# Substitutions in a minibinder against a tRNA-binding domain protein

The target is a tRNA-binding domain-containing protein from Candidatus Doudnabacteria.

Target sequence: MKFYIKWLKGFAGWTQPLPSGKGGDLRGRSSQNSALAPVMGDFPNVFVGEVLRVDKHPNADRLRLVAVSLGDRLVEPIVCGAFNFDVGDLVVLALPGAQIVRNIHTAEHEPFVLKKATIRGIESQGMICAAFELGAGSLTDKPEIVVVTKPVSPGAQFSSKMLE

Starting binder sequence: LSLDEMEDYMFNNPRPDLSYKEQQEFLFDKFKEMLKRDLPDYKNYSEEQLRELFARFKIMMARYRKMSPEEKAAFRAQ

Modelled complex:
Amino acid sequence: MKFYIKWLKGFAGWTQPLPSGKGGDLRGRSSQNSALAPVMGDFPNVFVGEVLRVDKHPNADRLRLVAVSLGDRLVEPIVCGAFNFDVGDLVVLALPGAQIVRNIHTAEHEPFVLKKATIRGIESQGMICAAFELGAGSLTDKPEIVVVTKPVSPGAQFSSKMLE
Amino acid sequence: LSLDEMEDYMFNNPRPDLSYKEQQEFLFDKFKEMLKRDLPDYKNYSEEQLRELFARFKIMMARYRKMSPEEKAAFRAQ
Repeated sequence: MKFYIKWLKGFAGWTQPLPSGKGGDLRGRSSQNSALAPVMGDFPNVFVGEVLRVDKHPNADRLRLVAVSLGDRLVEPIVCGAFNFDVGDLVVLALPGAQIVRNIHTAEHEPFVLKKATIRGIESQGMICAAFELGAGSLTDKPEIVVVTKPVSPGAQFSSKMLE
Repeated sequence: LSLDEMEDYMFNNPRPDLSYKEQQEFLFDKFKEMLKRDLPDYKNYSEEQLRELFARFKIMMARYRKMSPEEKAAFRAQ
């Protein structure tokens, strides 16, 4: 059997129950370049990702569990209440530590630093952003997230130019 | 197709006339050709299962691309 087939079949965690991924379990190269990133883009810790899987939330009919690829790593699960995207779409993923420009869920819309959150019993590993949360556009009547249509690769740091 | 040829399709020689989504469908077709050759029970996989394997393959290839020639050789020798 070809070596890569064995690797693909042995890849765990794709559809598994959430592991207790306590603190910075993600050991990708993305965490190694901390020194010289004064302006890597407009939004530190916010990346373009490809949606690789979408499942129903086990405890909430209006929520989905999403797996997002940043190229060399997989971020899952991400709890998301928007339905305007599917597998294969490029989305904007904020990781814990990202500064969100406008809180969509409060009347004050204050900026905040993203943390991991437990939503209906599932710990979300990040946030798929709406345009409003990135400082663009207006608040919408229904949950909608940004779908990036520009030809960028998963793992690219988000910049406001990608919204055009 | 070899892994190095797939790396070229995925990262080094993209189709500039295709959107990212169209490029991914092109790559998925190429990946299925590799699986038809290399996966003995290929015919038993549903489209959904093949897309899950492709999702894993994309992660593998992103890591493979960043390997040195020595690391790639070690990976292939497993």

Nothing here was measured: every structure and every effect on binding is a model's prediction.

## 1. Asp38→Thr

Predicted binding strength for the Asp38→Thr variant is lower than for the starting design. Asp38, in the binder's second helix, lies against target Lys2, Tyr4 and Ile5 and hydrogen-bonds to Tyr4. Threonine keeps Lys2 and Ile5 but loses Tyr4, as does binder Phe57. A new salt bridge from binder Asp41 to target Lys9 evidently does not compensate.

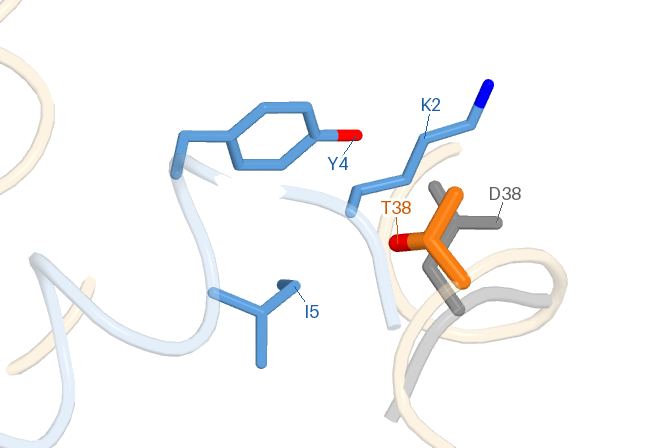
Asp38→Thr beside target Lys2, Tyr4 and Ile5, with the old side chain gray, the new one orange and the target's residues blue. Throughout, dashed lines are the polar contacts of just the one model drawn; the discussion ignores those that don't recur across predictions.

## 2. Asp38→Ala

For the Asp38→Ala variant, the predicted affinity declines. Alanine reaches only target Ile5, and neighbouring binder Leu39 loses its own contact with that residue. Both replacements give up the hydrogen bond to target Tyr4, which suggests that the carboxylate helps hold this end of the interface. Asp38 stays.

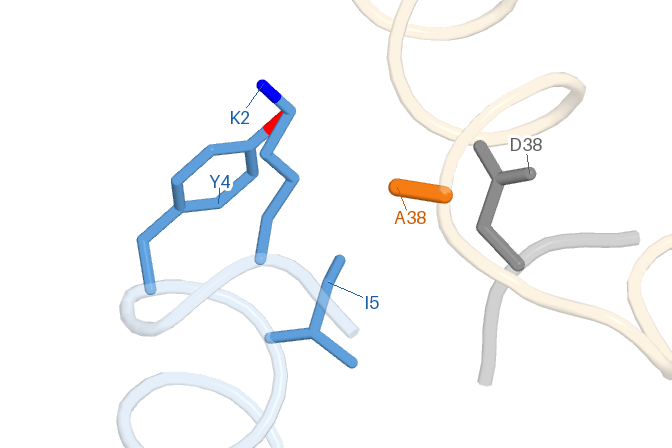
Asp38→Ala with target Lys2, Tyr4 and Ile5.

## 3. Tyr45→Phe/Leu53→Glu

Tyr45→Phe/Leu53→Glu is predicted to weaken binding sharply. Binder Tyr45, in a loop, only grazes target Lys9, while Leu53 in the third helix rests on target Leu8. The variant cannot be placed reliably on the target. A charge against leucine is the likelier problem, though the paired substitutions cannot be separated.

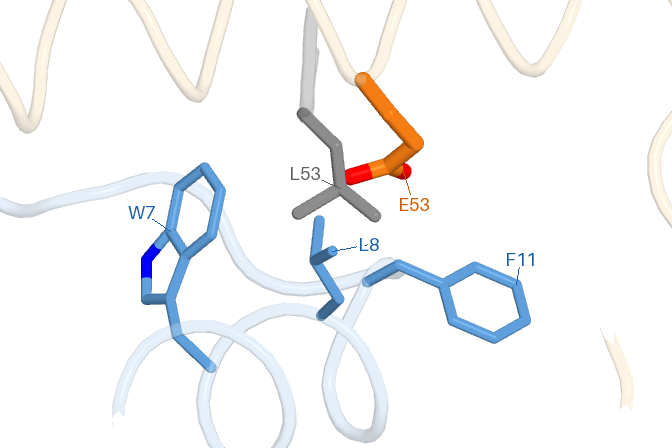
Leu53→Glu with target Trp7, Leu8 and Phe11.

## 4. Glu52→Arg

Binding strength for the Glu52→Arg variant is predicted to be far higher than for the starting design. Binder Glu52, in the third helix, packs against and hydrogen-bonds to target Trp14. Arginine instead forms a salt bridge with target Asp86, and the bridge from binder Asp41 to target Lys9 appears again. The gain plausibly comes from exchanging an acid for a long side chain that is comfortable near Asp86. This variant becomes the working design.

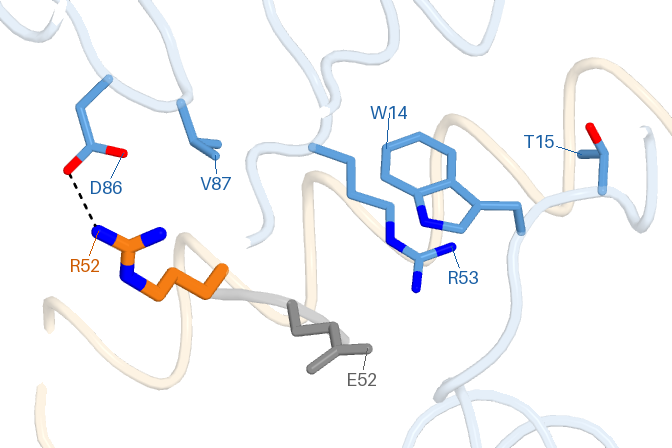
Glu52→Arg with target Trp14, Thr15, Arg53, Asp86 and Val87.

## 5. Ile59→Phe/Arg76→Phe

For the Ile59→Phe/Arg76→Phe variant, the modelled affinity falls steeply. Binder Ile59 nestles among target Phe11, Leu52, Arg53 and Leu74, and Arg76 in the fourth helix leans on target Phe3. No dependable binding arrangement emerges. A rigid ring may be too bulky for the space around position 59, but the change at 76 could also contribute.

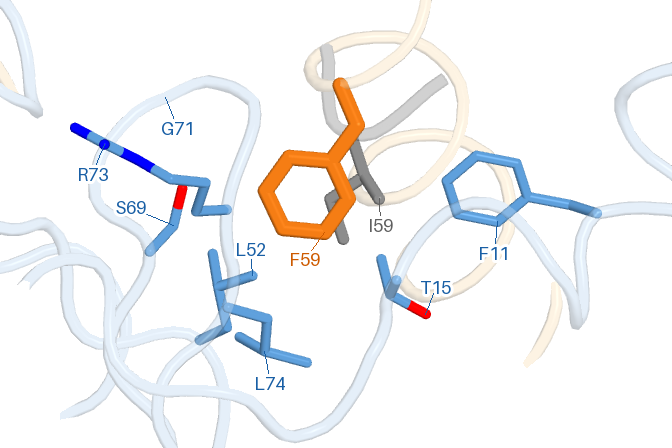
Ile59→Phe with target Phe11, Thr15, Leu52, Ser69, Gly71, Arg73 and Leu74.

## 6. Ala55→Leu/Lys66→Tyr

Ala55→Leu/Lys66→Tyr weakens predicted binding. In the binder's third helix, leucine at 55 trades alanine's contact with target Leu52 for one with Val87. Tyrosine at 66 hydrogen-bonds to the backbone of target Asp72, which lysine only brushes. Losing the close fit against Leu52, or a positive charge near Asp72, might outweigh the new contacts.

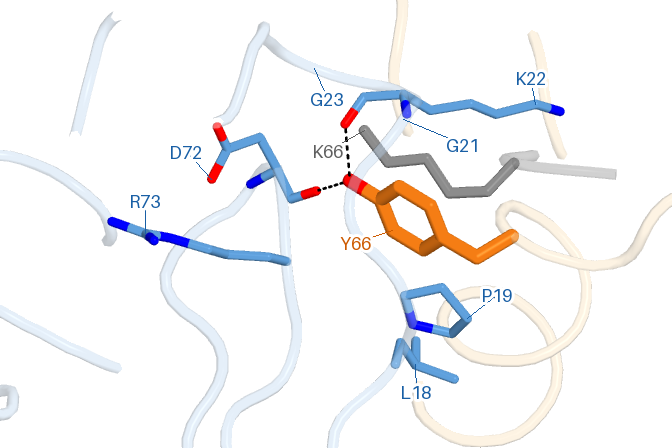
Lys66→Tyr with target Leu18, Pro19, Gly21, Lys22, Gly23, Asp72 and Arg73.

## 7. Leu35→Lys/Arg52→Ser

Computed binding strength for the Leu35→Lys/Arg52→Ser variant is far lower than for the working design. Binder Leu35, in the second helix, sits at the fringe of target Tyr4 and Ile5, and Arg52 pairs with target Asp86. The variant's position on the target is uncertain. Serine is too short to stand in for arginine, and lysine brings charge to a hydrophobic edge, so either could be responsible.

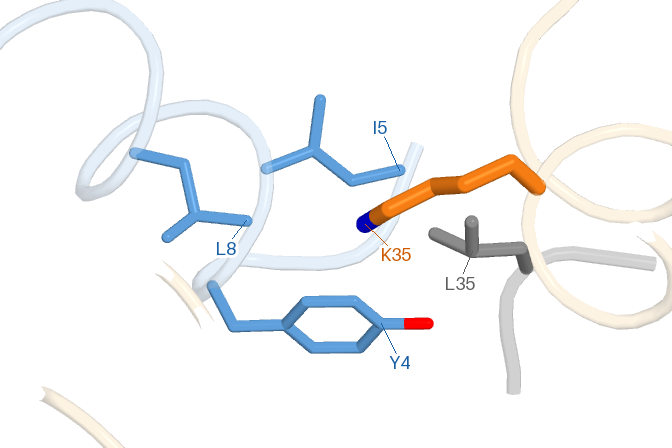
Leu35→Lys with target Tyr4, Ile5 and Leu8.

## 8. Ala55→Val/Phe75→Met

For the Ala55→Val/Phe75→Met variant, the expected affinity drops. Valine keeps target Leu52 and adds Val87, while methionine, in the fourth helix, retains phenylalanine's partners, target Phe3 and Trp7. Binder Met67 gains Trp7, but binder Leu53 loses target Leu8. The contacts give no clear explanation, although extra bulk at 55 or the loss of aromatic packing at 75 could matter.

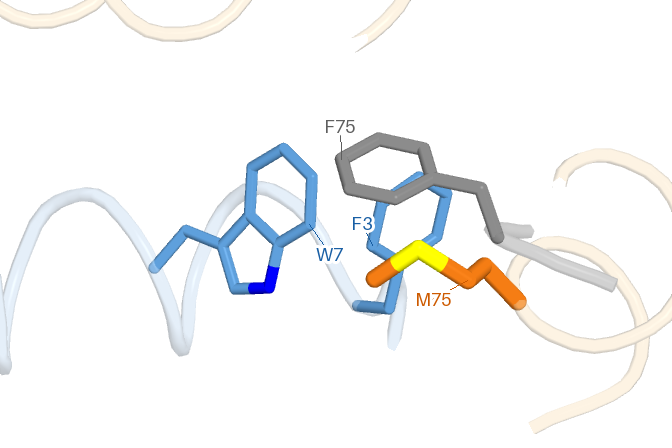
Phe75→Met with target Phe3 and Trp7.

## 9. Arg52→Glu/Arg65→Lys

Arg52→Glu/Arg65→Lys is predicted to weaken binding. The restored glutamate loses the bridge to target Asp86 and scarcely meets target Arg53. Lysine at 65, in the third helix, lacks even arginine's faint contact with target Asp72.

The binder also shifts: its Lys21 picks up target Gly88 and Asp89, while its Lys58 leaves target Leu52. The result agrees with the earlier preference for arginine over glutamate at 52, though position 65 may share the cost.

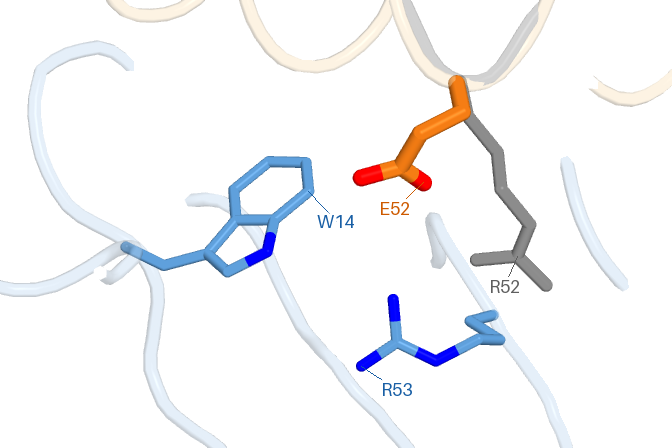
Arg52→Glu with target Trp14 and Arg53, the old binder laid onto the new pose.

## 10. Met60→Phe

Binding strength for the Met60→Phe variant seems level with the working design in the model. Both side chains reach from the third helix to target Tyr4 and Trp7, and a backbone hydrogen bond between binder Met34 and target Tyr4 disappears. This aromatic patch apparently accepts either large hydrophobic residue. The working design keeps methionine.

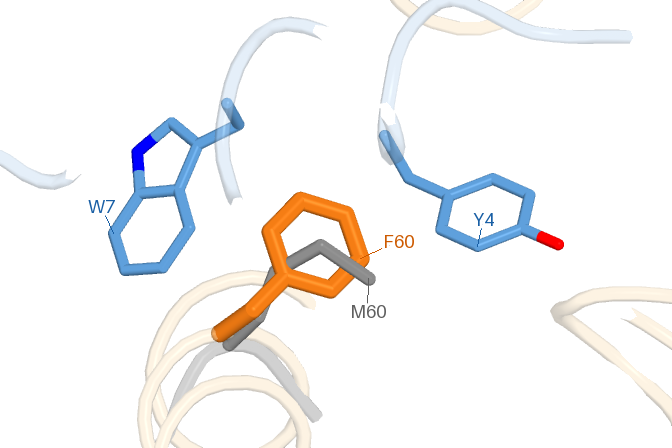
Met60→Phe with target Tyr4 and Trp7.

## 11. Arg65→Leu

For the Arg65→Leu variant, the computed affinity declines. Binder Arg65 is only marginally in touch with target Asp72, and leucine finds no lasting partner. Binder Leu53 also comes away from target Leu8. Such sparse local contact explains little, but arginine may suit this edge through its reach and its attraction to the nearby acid.

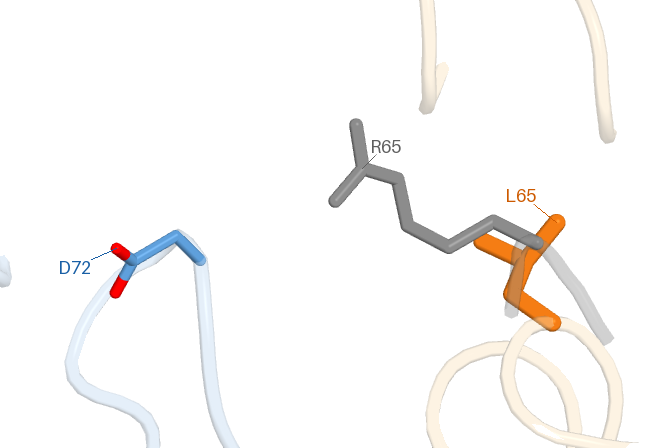
Arg65→Leu with target Asp72.

## 12. Ala55→Glu

Ala55→Glu greatly weakens predicted binding. Binder Ala55 sits directly against target Leu52, and with glutamate there the model finds no convincing complex. A larger, charged side chain probably fits poorly on this hydrophobic spot, with target Glu50 nearby. Together with the leucine and valine variants, this points toward keeping position 55 small.

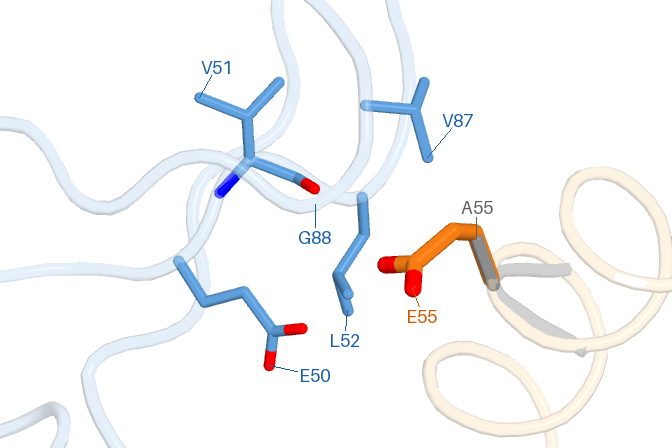
Ala55→Glu with target Glu50, Val51, Leu52, Val87 and Gly88, the variant laid onto the earlier design's pose.

## 13. Leu53→Ala/Ile59→Val

Predicted binding strength for the Leu53→Ala/Ile59→Val variant is much lower than for the working design. Alanine at 53 leaves target Leu8 for Trp14, and valine at 59 keeps only target Leu52 of isoleucine's partners.

The binder moves, bringing its Tyr45 and Gln49 onto target Thr15, with Tyr45 also meeting Trp14. Binder Tyr20, Asp38 and Asp41 lose contacts with target Glu50, Ile5 and Lys9, respectively. Shrinking both hydrophobic side chains probably leaves the third helix poorly seated, though their separate shares are unknown.

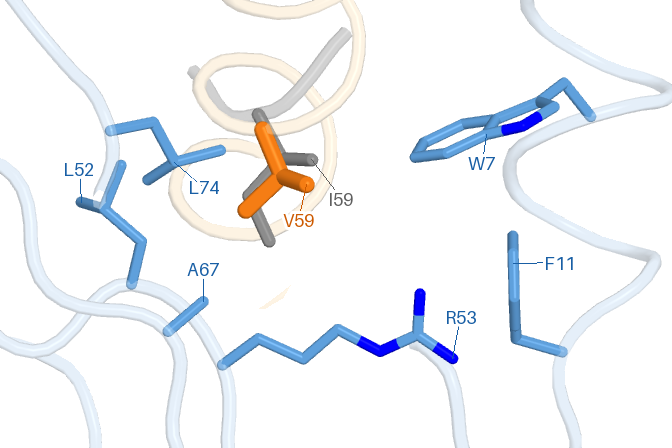
Ile59→Val with target Trp7, Phe11, Leu52, Arg53, Ala67 and Leu74.

## 14. Phe11→Tyr/Ala62→Ile

For the Phe11→Tyr/Ala62→Ile variant, the predicted affinity improves. Position 11, in the binder's first helix, just skims target Gly71 with either ring. In the third helix, Ala62 has no persistent contact in the working design, whereas isoleucine packs against target Arg73 and Leu74. Filling that space is the likelier source of the gain, but neither substitution is tested alone. Both pass into the working design.

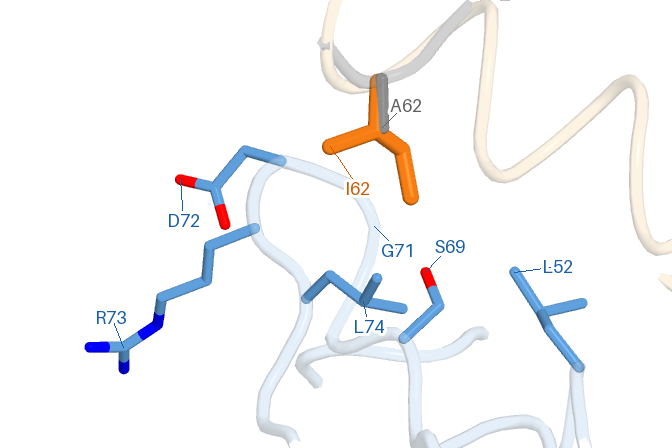
Ala62→Ile with target Leu52, Ser69, Gly71, Asp72, Arg73 and Leu74.

## 15. Lys58→Phe

Lys58→Phe is expected to weaken binding severely. Binder Lys58, in the third helix, forms a salt bridge with target Glu50 and lies along target Leu52. The variant has no trustworthy placement. Lysine's charged tip and flexible hydrocarbon stem appear to suit this mixed surface, whereas a ring offers the acid no partner.

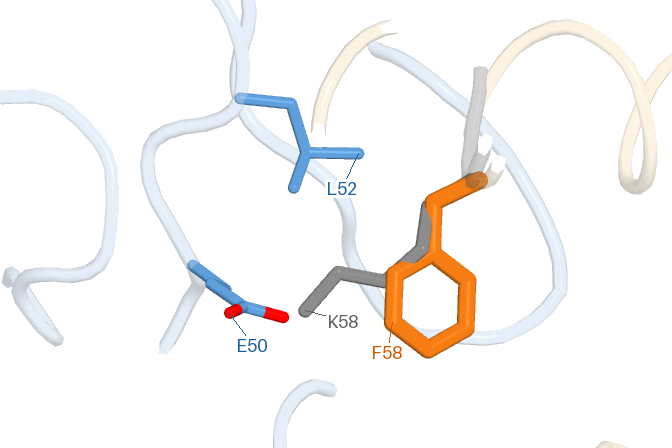
Lys58→Phe with target Glu50 and Leu52, the variant laid onto the earlier design's pose.

## 16. Arg52→Met

Modelled binding strength for the Arg52→Met variant is about level with the working design. Methionine gives up the salt bridge to target Asp86 and packs against Val87, while binder Arg56 gains contact with target Leu8. The bridge therefore looks replaceable, and the earlier gain may owe much to removing glutamate. Arg52 is retained.

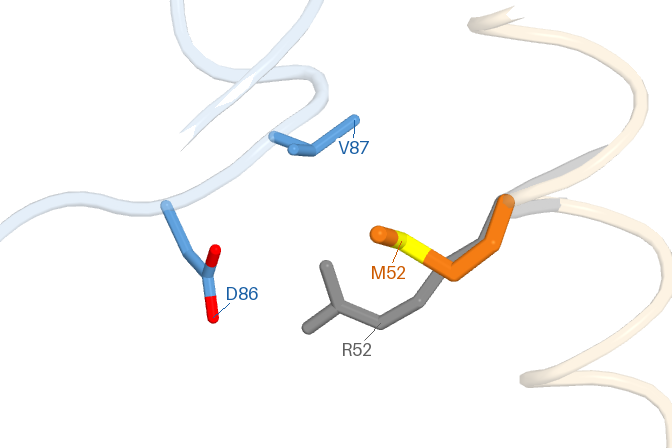
Arg52→Met with target Asp86 and Val87.

## 17. Tyr20→Arg/Lys66→Tyr

For the Tyr20→Arg/Lys66→Tyr variant, the predicted affinity falls a long way. Binder Tyr20, in the second helix, hydrogen-bonds to target Glu50 and packs against Glu50, Leu90, Ser153 and Pro154. Arginine makes a salt bridge with Glu50 and keeps Ser153 and Pro154, but loses Leu90. At 66, tyrosine preserves the hydrogen bond that lysine now makes to target Asp72's backbone.

Binder Ile59 gains target Arg53, while the bridge from binder Asp41 to target Lys9 breaks. Losing the ring at 20 is a plausible cause, but Lys66→Tyr also appears in an earlier unfavorable pair.

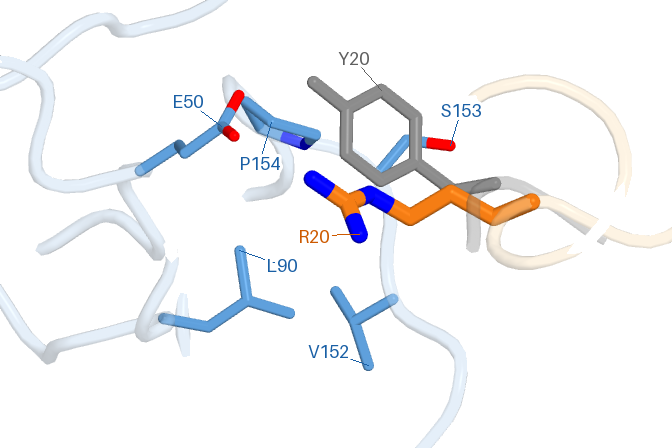
Tyr20→Arg with target Glu50, Leu90, Val152, Ser153 and Pro154, the old binder laid onto the new pose.

## The final design

The best design overall carries Phe11→Tyr/Glu52→Arg/Ala62→Ile. It is predicted to bind far more strongly than the starting design, and its interface is modelled with confidence.

Final binder sequence: LSLDEMEDYMYNNPRPDLSYKEQQEFLFDKFKEMLKRDLPDYKNYSEEQLRRLFARFKIMMIRYRKMSPEEKAAFRAQ

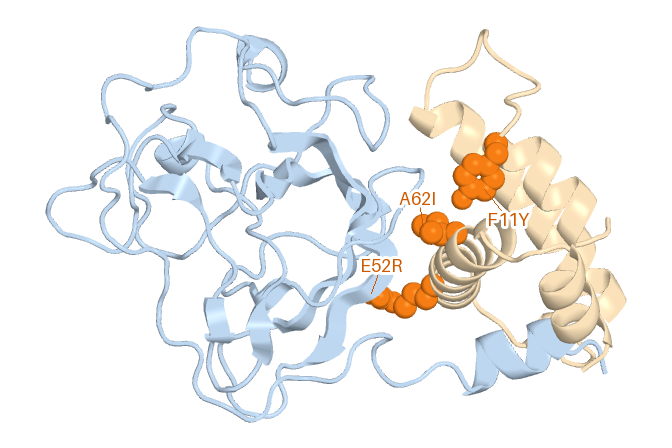
The whole final complex, with the target pale blue, the binder pale orange and the side chains that differ from the start as orange spheres.

## What the target wants from a binder

The predictions favor hydrophobic cover for the target's N-terminal helix at Phe3, Tyr4, Trp7 and Leu8. Binder Phe31, Met34, Leu53, Met60 and Phe75 help supply it, and phenylalanine serves about equally at 60. Aspartate at 38, hydrogen-bonded to target Tyr4, is preferred over threonine or alanine.

Around target Phe11, Leu52 and Leu74, side-chain size appears to matter. The favored binder arrangement is a small alanine at 55, isoleucine at 59 and isoleucine at 62, the last adopted together with Tyr11.

Target Glu50 is best met by binder Lys58 and Tyr20, which combine polar bonding with packing. Near target Asp86 and Val87, binder position 52 favors a long, non-acidic residue, either arginine or methionine. Near target Asp72, the predictions support keeping Arg65 and, less certainly, Lys66.

The clearest things to avoid in the binder are glutamate at 52 or 55, phenylalanine at 58, leucine at 65 and the loss of Asp38. Enlarging 55, resizing 59, shrinking or charging 53 and replacing Tyr20 also look unfavorable, although that evidence comes from paired substitutions.